The target is a PepSY domain-containing protein from Rhodobacterales.

Target sequence: MTRAIALIAAVLAGPALADDDCFVPMADWHPRAAVAEMAQDQGWTVRRIKIDDGCYEIKGRDQTGRRVEVKLHPGTLEVIEIEYDEEDDDD

Starting antibody Fv, with heavy (HC) and light (LC) chains each numbered sequentially: VH: QVQLVQSGSELKKPGASVKVSCKASGYTFPANDMNWVRQAPGQGLEWMGWILASGSGTTYAQGFTGRFVFSLDTSVSTAYLQISSLKAEDTAVYYCARPLVVDDGDEITVDGLGVWGQGTTVTVSS VL: DIQMTQSPSTLSASVGDRVTITCRASQSVSNYLAWYQQKPGKAPKLLIYKASSLQSGVPSRFSGSGSGTEFTLTISSLQPDDFATYYCQQDYNIVYTFGQGTKLEIK

Computed backbone of the complex, before any changes:
């Protein structure tokens, strides 16, 4: 399995993403199973996958247990945005 | 349709080991966490931990980080719980359980333990 | 770990009664809260997930509410099949925890 996961570490609310809607014809979308598989390859634990403003949105945890919300382009599965909800690393 | 079928009851002496199996059918969603839950006689439910099918993550609840080992054999869709150096207080019913994937058309949810095995009774006595 | 405390521990009620069981978390779990029913000798059965979403096949007399640290399971009109033990469970943290259980007995 080729791991072409180039994590875009610097996801900024830049000028090119001022409107973060995705405009992808439904015929070009990857299936939700592919979204789940991509998340598993990242080591993420997926809790929710939904469609919001024409994009995929994942809620879950990253490999370190940190809560994440990830916005994905549905035609390429490239990460558009990653948001962290709160710290969850103590016990 | 998702089903979990566990191995049969075990009677063991202290110091022995036991390996409980949990065979899954009808489900291969990549968020394939298999949870283990213990219930001692007359007691409540106790989450022991989980293991991901990818093998990339195993989490044990506090108190289960020593003698308890989760493993998977994906070729036969089977999860295992091994308990070594058995003690009398390990006497319990052991359940495997996993989330059920719910797709309502707008959102896929992987919450709650929607599928349970029938339980395996492990009895440890002299 | 997040502690989940149920109240009451035991509840006696009659068929037709409205029953409320409370679950309190030691810290916020958002809506990552599930409720289970368990009868003697049987595996638990999922009733409610996401705090208030009714699992398929569960009667509409069951409902869940709450968010954050305080949650309620309500049975609007108790039926004979509802006498069982009920557990809440948070799945917010990577380490899940159950409440200690509430036994619902026939009066």

All structures and changes in binding described here come from computation, not measurement.

What happens when HC A becomes G at position 53 and LC Y becomes R at position 92?

Result: The pair is predicted to impair binding, and the variant's pose is uncertain. In the parent, HC A53 has no steady contact, whereas LC Y92 lies against target R67 and hydrogen-bonds to target E86, its backbone bonding to target R61 and R67. Another arginine there may be repelled, but the glycine could also be responsible.

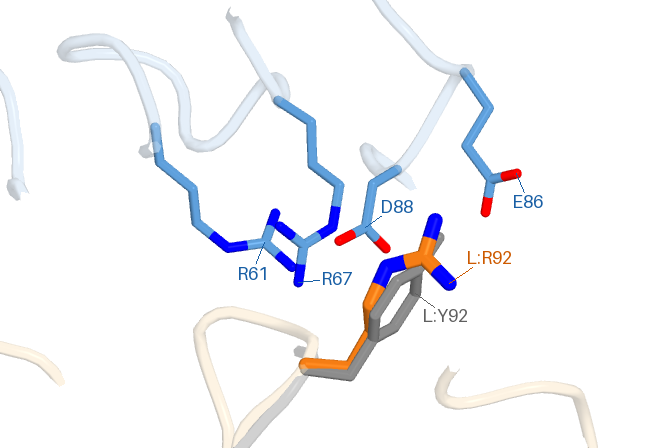
LC Y to R at position 92, overlaid on the parent's pose near target R61, R67, E86 and D88, with the old side chain gray, the new orange and target residues blue. Dashes in these pictures mark polar contacts in a single prediction; the text counts only contacts that most of the models share.

What about two LC swaps, Y to S at position 92 and Y to L at position 96?

Result: Predicted affinity falls, with no reliable pose. Serine cannot cover target R67 as the LC Y92 ring does, while LC Y96 only grazes target R47. Both variants lacking Y92 fare worse, suggesting the ring matters, though neither isolates it.

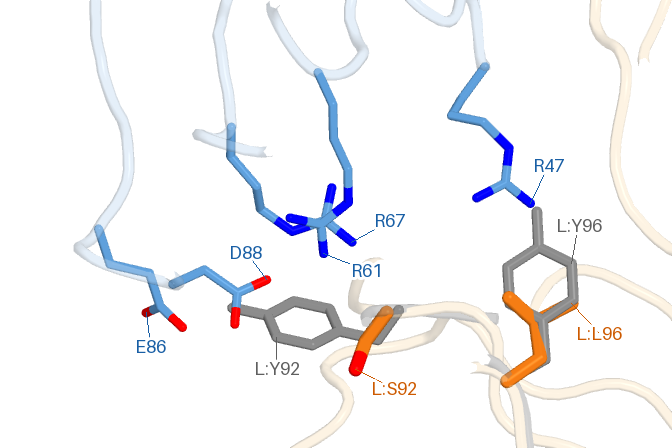
LC Y to S at position 92 and Y to L at 96, overlaid on the parent's pose near target R47, R61, R67, E86 and D88.

How does the design respond to HC D to N at position 111?

Result: Predicted binding is about unchanged. The aspartate forms salt bridges with target R47 and R48, while neutral asparagine holds no steady contact. LC contacts with target R48 also go, and HC V110 gains packing on target V46. These salt bridges appear dispensable.

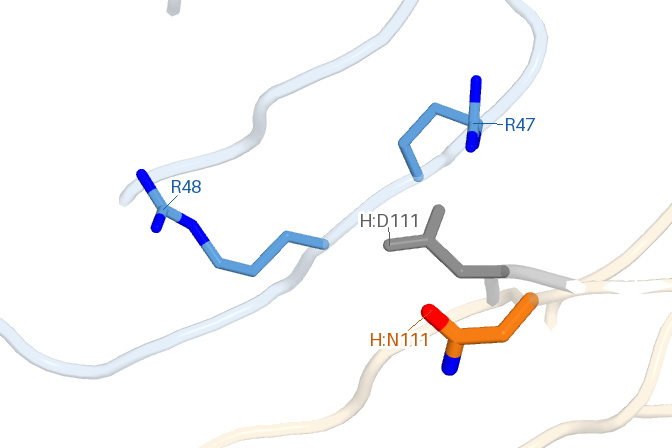
HC D to N at position 111, beside target R47 and R48.

What follows from HC A to E at position 31 together with HC D to N at position 33?

Result: The swaps are predicted to improve binding, and this design becomes the parent. Neither old residue has a steady contact; now both brush target Q40, and N33 also brushes target T45. HC L52 gains packing on target G43 and HC S54 bonds to the target Q40 backbone, although several contacts with target R48 disappear. The HC loops may sit better near the end of the target helix, but the credit cannot be divided.

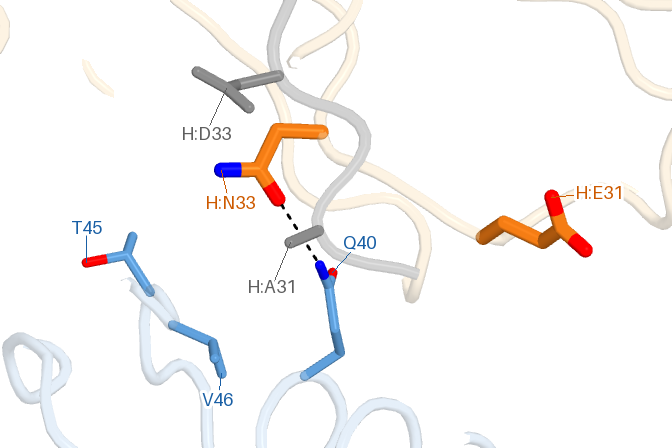
HC A to E at position 31 and D to N at 33, with target Q40, T45 and V46.

And HC N back to D at position 33, with HC V to M at position 110?

Result: This is expected to be a much weaker binder, and its pose is unresolved. The parent's V110 packs against target V46 and R47 and pairs its backbone with R47. Flexible methionine may fit that strand poorly, or the restored charge near target Q40 and T45 may be costly.

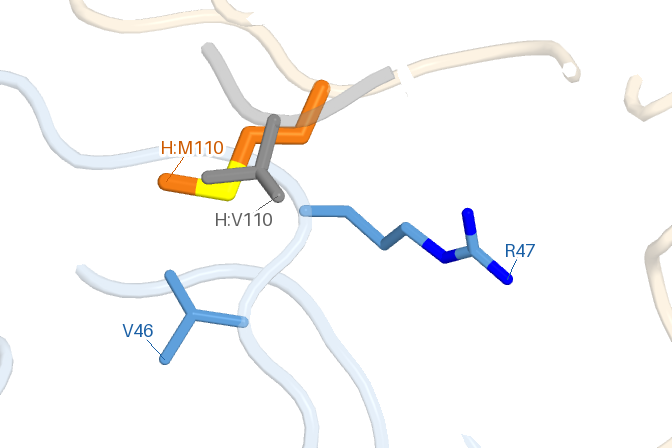
HC V to M at position 110, next to target V46 and R47.

What do HC L to V at position 52 and LC Y to N at position 32 do?

Result: Predicted affinity falls sharply, and no dependable pose emerges. In the parent, HC L52 rests on target G43 and LC Y32 on target R47. Both replacements are smaller, so lost packing at either site is a plausible cause.

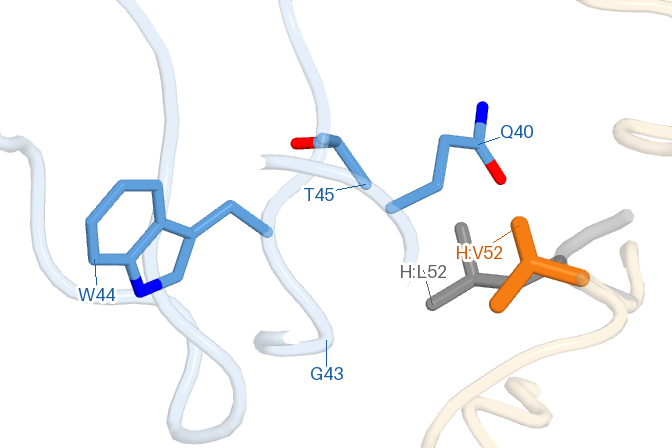
HC L to V at position 52, overlaid on the parent's pose near target Q40, G43, W44 and T45.

How does HC V to F at position 110 fare?

Result: This swap is predicted to boost binding greatly and is carried forward. Phenylalanine keeps valine's packing on target V46 and R47 and its backbone pairing with R47. Meanwhile, LC D91 loses its salt bridge to target R47 and LC Y92 loses contact with target R67. The contacts alone do not explain the gain, though a broad, rigid ring may cover the strand more fully.

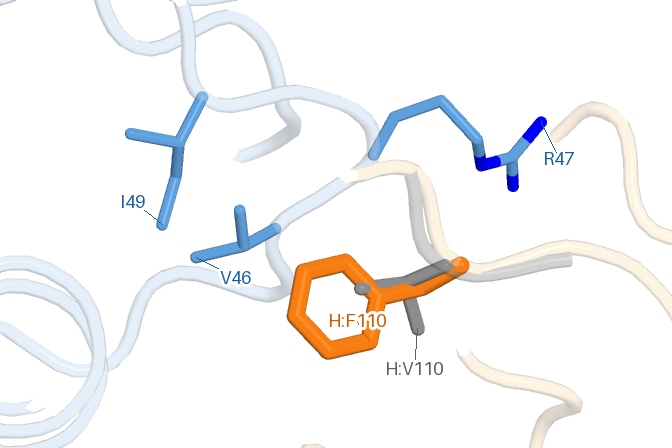
HC V to F at position 110, with target V46, R47 and I49.

What is the effect of HC E to Q at position 107?

Result: Binding is predicted to diminish greatly, and the variant cannot be placed with confidence. The parent's glutamate lies against target R48 and K50 and forms a salt bridge with R48. Glutamine has nearly the same shape without the charge, which suggests that this basic patch needs an acidic partner.

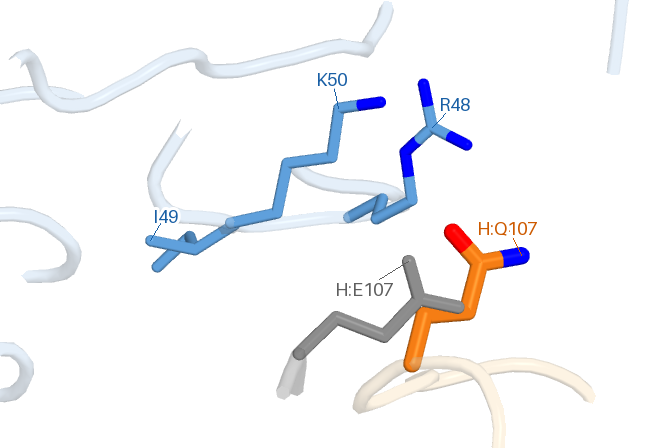
HC E to Q at position 107, overlaid on the parent's pose near target R48, I49 and K50.

What if HC I changes to T at position 108?

Result: A far weaker binder is expected. Threonine retains the backbone hydrogen bond with target I49 but loses isoleucine's packing on target R32. Gains elsewhere, including backbone pairing of HC D106 with target I51, do not compensate. The larger nonpolar side chain probably matters for covering the arginine's hydrocarbon stem.

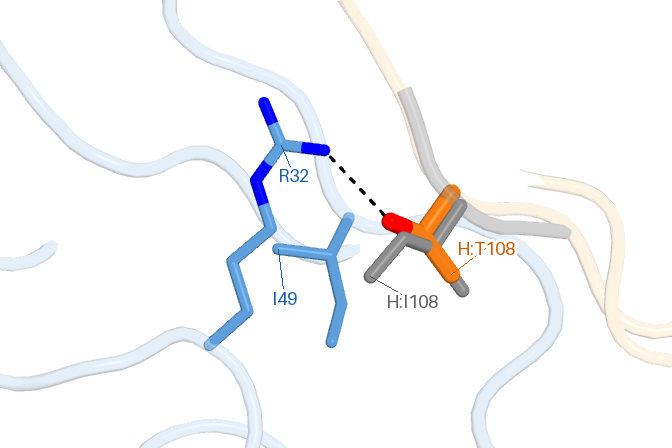
HC I to T at position 108, near target R32 and I49.

Where does HC N to R at position 32 lead?

Result: Predicted affinity drops steeply. Asparagine hydrogen-bonds to the target V46 backbone, whereas arginine merely skims target A36 and Q40. HC A53 and S54 also lose hydrogen bonds to target Q40, and HC L52 leaves target T45. The long, charged side chain seems to displace the neighboring loop.

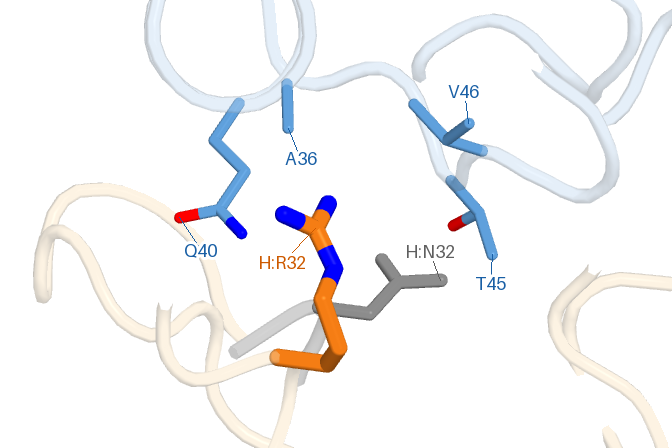
HC N to R at position 32, among target A36, Q40, T45 and V46.

What comes of two HC swaps, S to N at position 54 and P to R at position 99?

Result: Predicted affinity rises, making this the new parent. HC N54 keeps serine's contacts with target Q40 and adds a hydrogen bond to target D41. HC R99, where proline had no steady contact, bonds to the target V46 backbone as HC N32 lets go of it. HC N33 now bonds to target T45, and LC D91 regains its salt bridge with target R47. Both new side chains supply hydrogen-bond donors, so either or both may help.

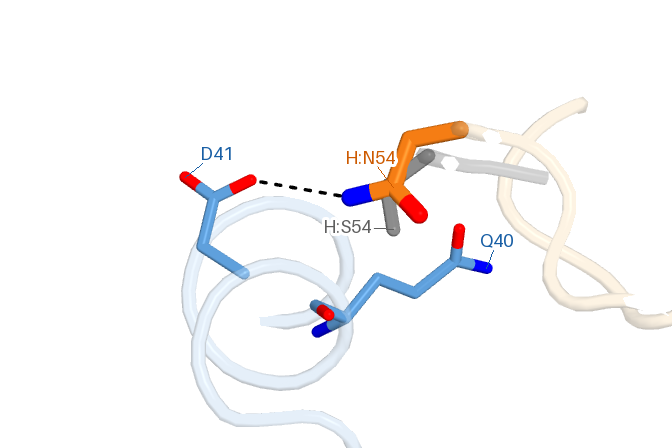
HC S to N at position 54, beside target Q40 and D41.

How about HC D to H at position 111 plus LC Y to W at position 96?

Result: Binding is predicted to stay much the same. Histidine gives up the salt bridge with target R47, and HC N33 loses its bond to target T45. Neither aromatic residue at LC 96 touches the target steadily. As with asparagine earlier, the charge at HC 111 looks optional.

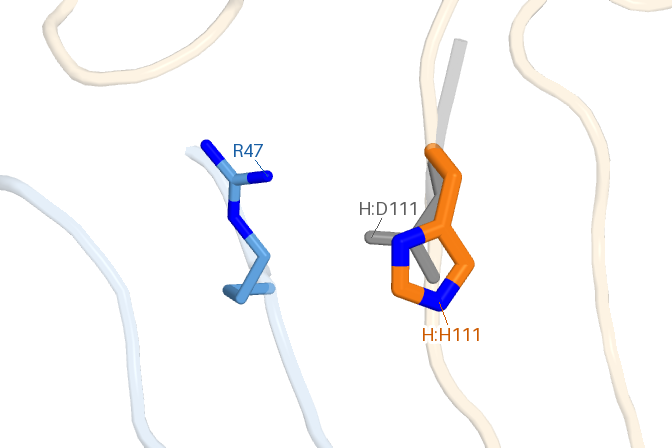
HC D to H at position 111, near target R47.

What does LC V to T at position 95 do?

Result: Predicted affinity holds level. Neither residue has a steady target contact, and their similar shapes probably leave the loop undisturbed.

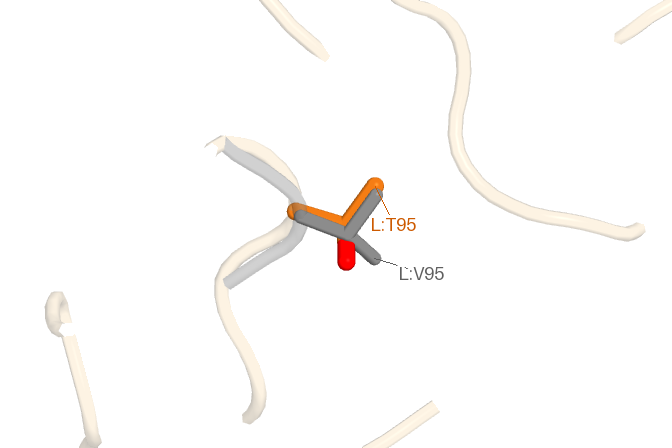
LC V to T at position 95, with no target residue close enough to draw.

What happens with HC N to G at position 32 and LC Y to W at position 96?

Result: The variant is expected to bind about as well as the parent. Glycine, like this parent's asparagine, only brushes target Q40, and LC 96 still makes no steady contact. HC E31 loses packing on target A36 and E37 but also escapes E37's like charge. With HC R99 bonding to target V46, the asparagine may have little left to do.

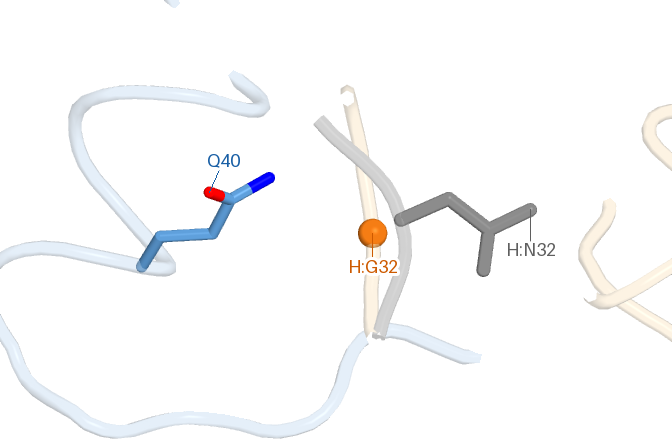
HC N to G at position 32, near target Q40.

And HC D to H at position 111 combined with LC V to P at position 95?

Result: The combination is predicted to diminish binding. Histidine trades the target R47 salt bridge for a glancing contact, and HC N33 again loses target T45. LC 95 makes no steady contact before or after, but neighboring LC I94 comes off target R61 and G65. Since histidine was tolerated in another pairing, proline reshaping the LC loop is the likelier cause.

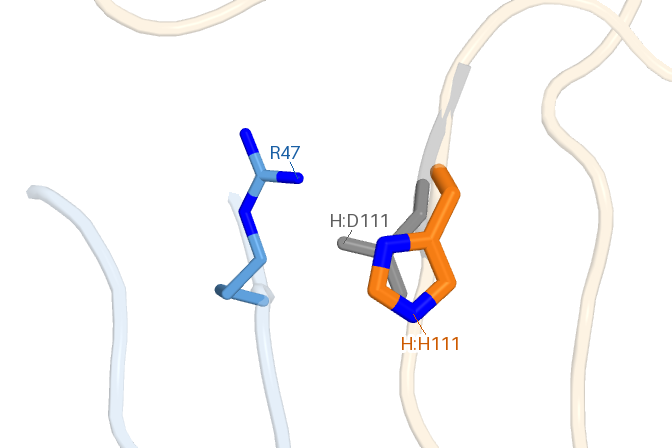
HC D to H at position 111, alongside target R47.

The best design overall comes from round 11 and carries HC E31, N33, N54, R99 and F110. It has a confidently modelled interface and is expected to be a much stronger binder than the start.

Final sequence: VH: QVQLVQSGSELKKPGASVKVSCKASGYTFPENNMNWVRQAPGQGLEWMGWILANGSGTTYAQGFTGRFVFSLDTSVSTAYLQISSLKAEDTAVYYCARRLVVDDGDEITFDGLGVWGQGTTVTVSS VL: DIQMTQSPSTLSASVGDRVTITCRASQSVSNYLAWYQQKPGKAPKLLIYKASSLQSGVPSRFSGSGSGTEFTLTISSLQPDDFATYYCQQDYNIVYTFGQGTKLEIK

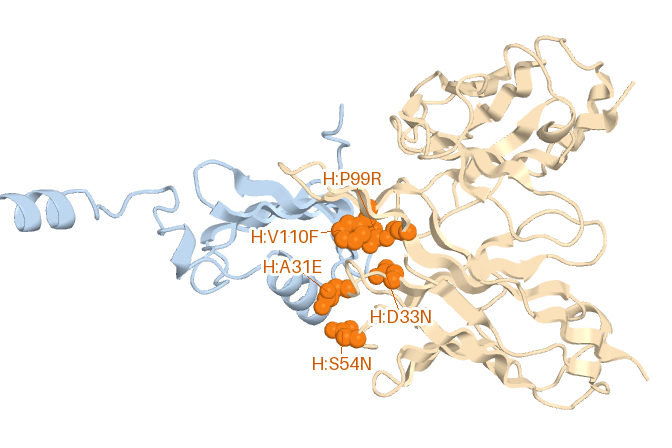
The final complex, with the target pale blue, the binder pale orange and side chains that differ from the start as orange spheres.

What does this target want from a binder?

The predictions favor an HC loop that pairs its backbone with the target strand at R47 and I49. Single swaps support an aromatic ring at HC 110 over target V46 and R47, a sizeable nonpolar residue at HC 108 against target R32, and an acid at HC 107 beside target R48 and K50.

Paired swaps give less certain support for HC E31 with N33, and HC N54 with R99, around target Q40, D41, T45 and V46. They also favor keeping HC L52, LC Y32 and LC Y92 for packing. HC 111 tolerates losing its charge, and LC 96 accepts tryptophan.

The predictions argue against neutralizing HC 107, putting a small polar residue at HC 108, placing arginine at HC 32 and, more tentatively, introducing proline at LC 95.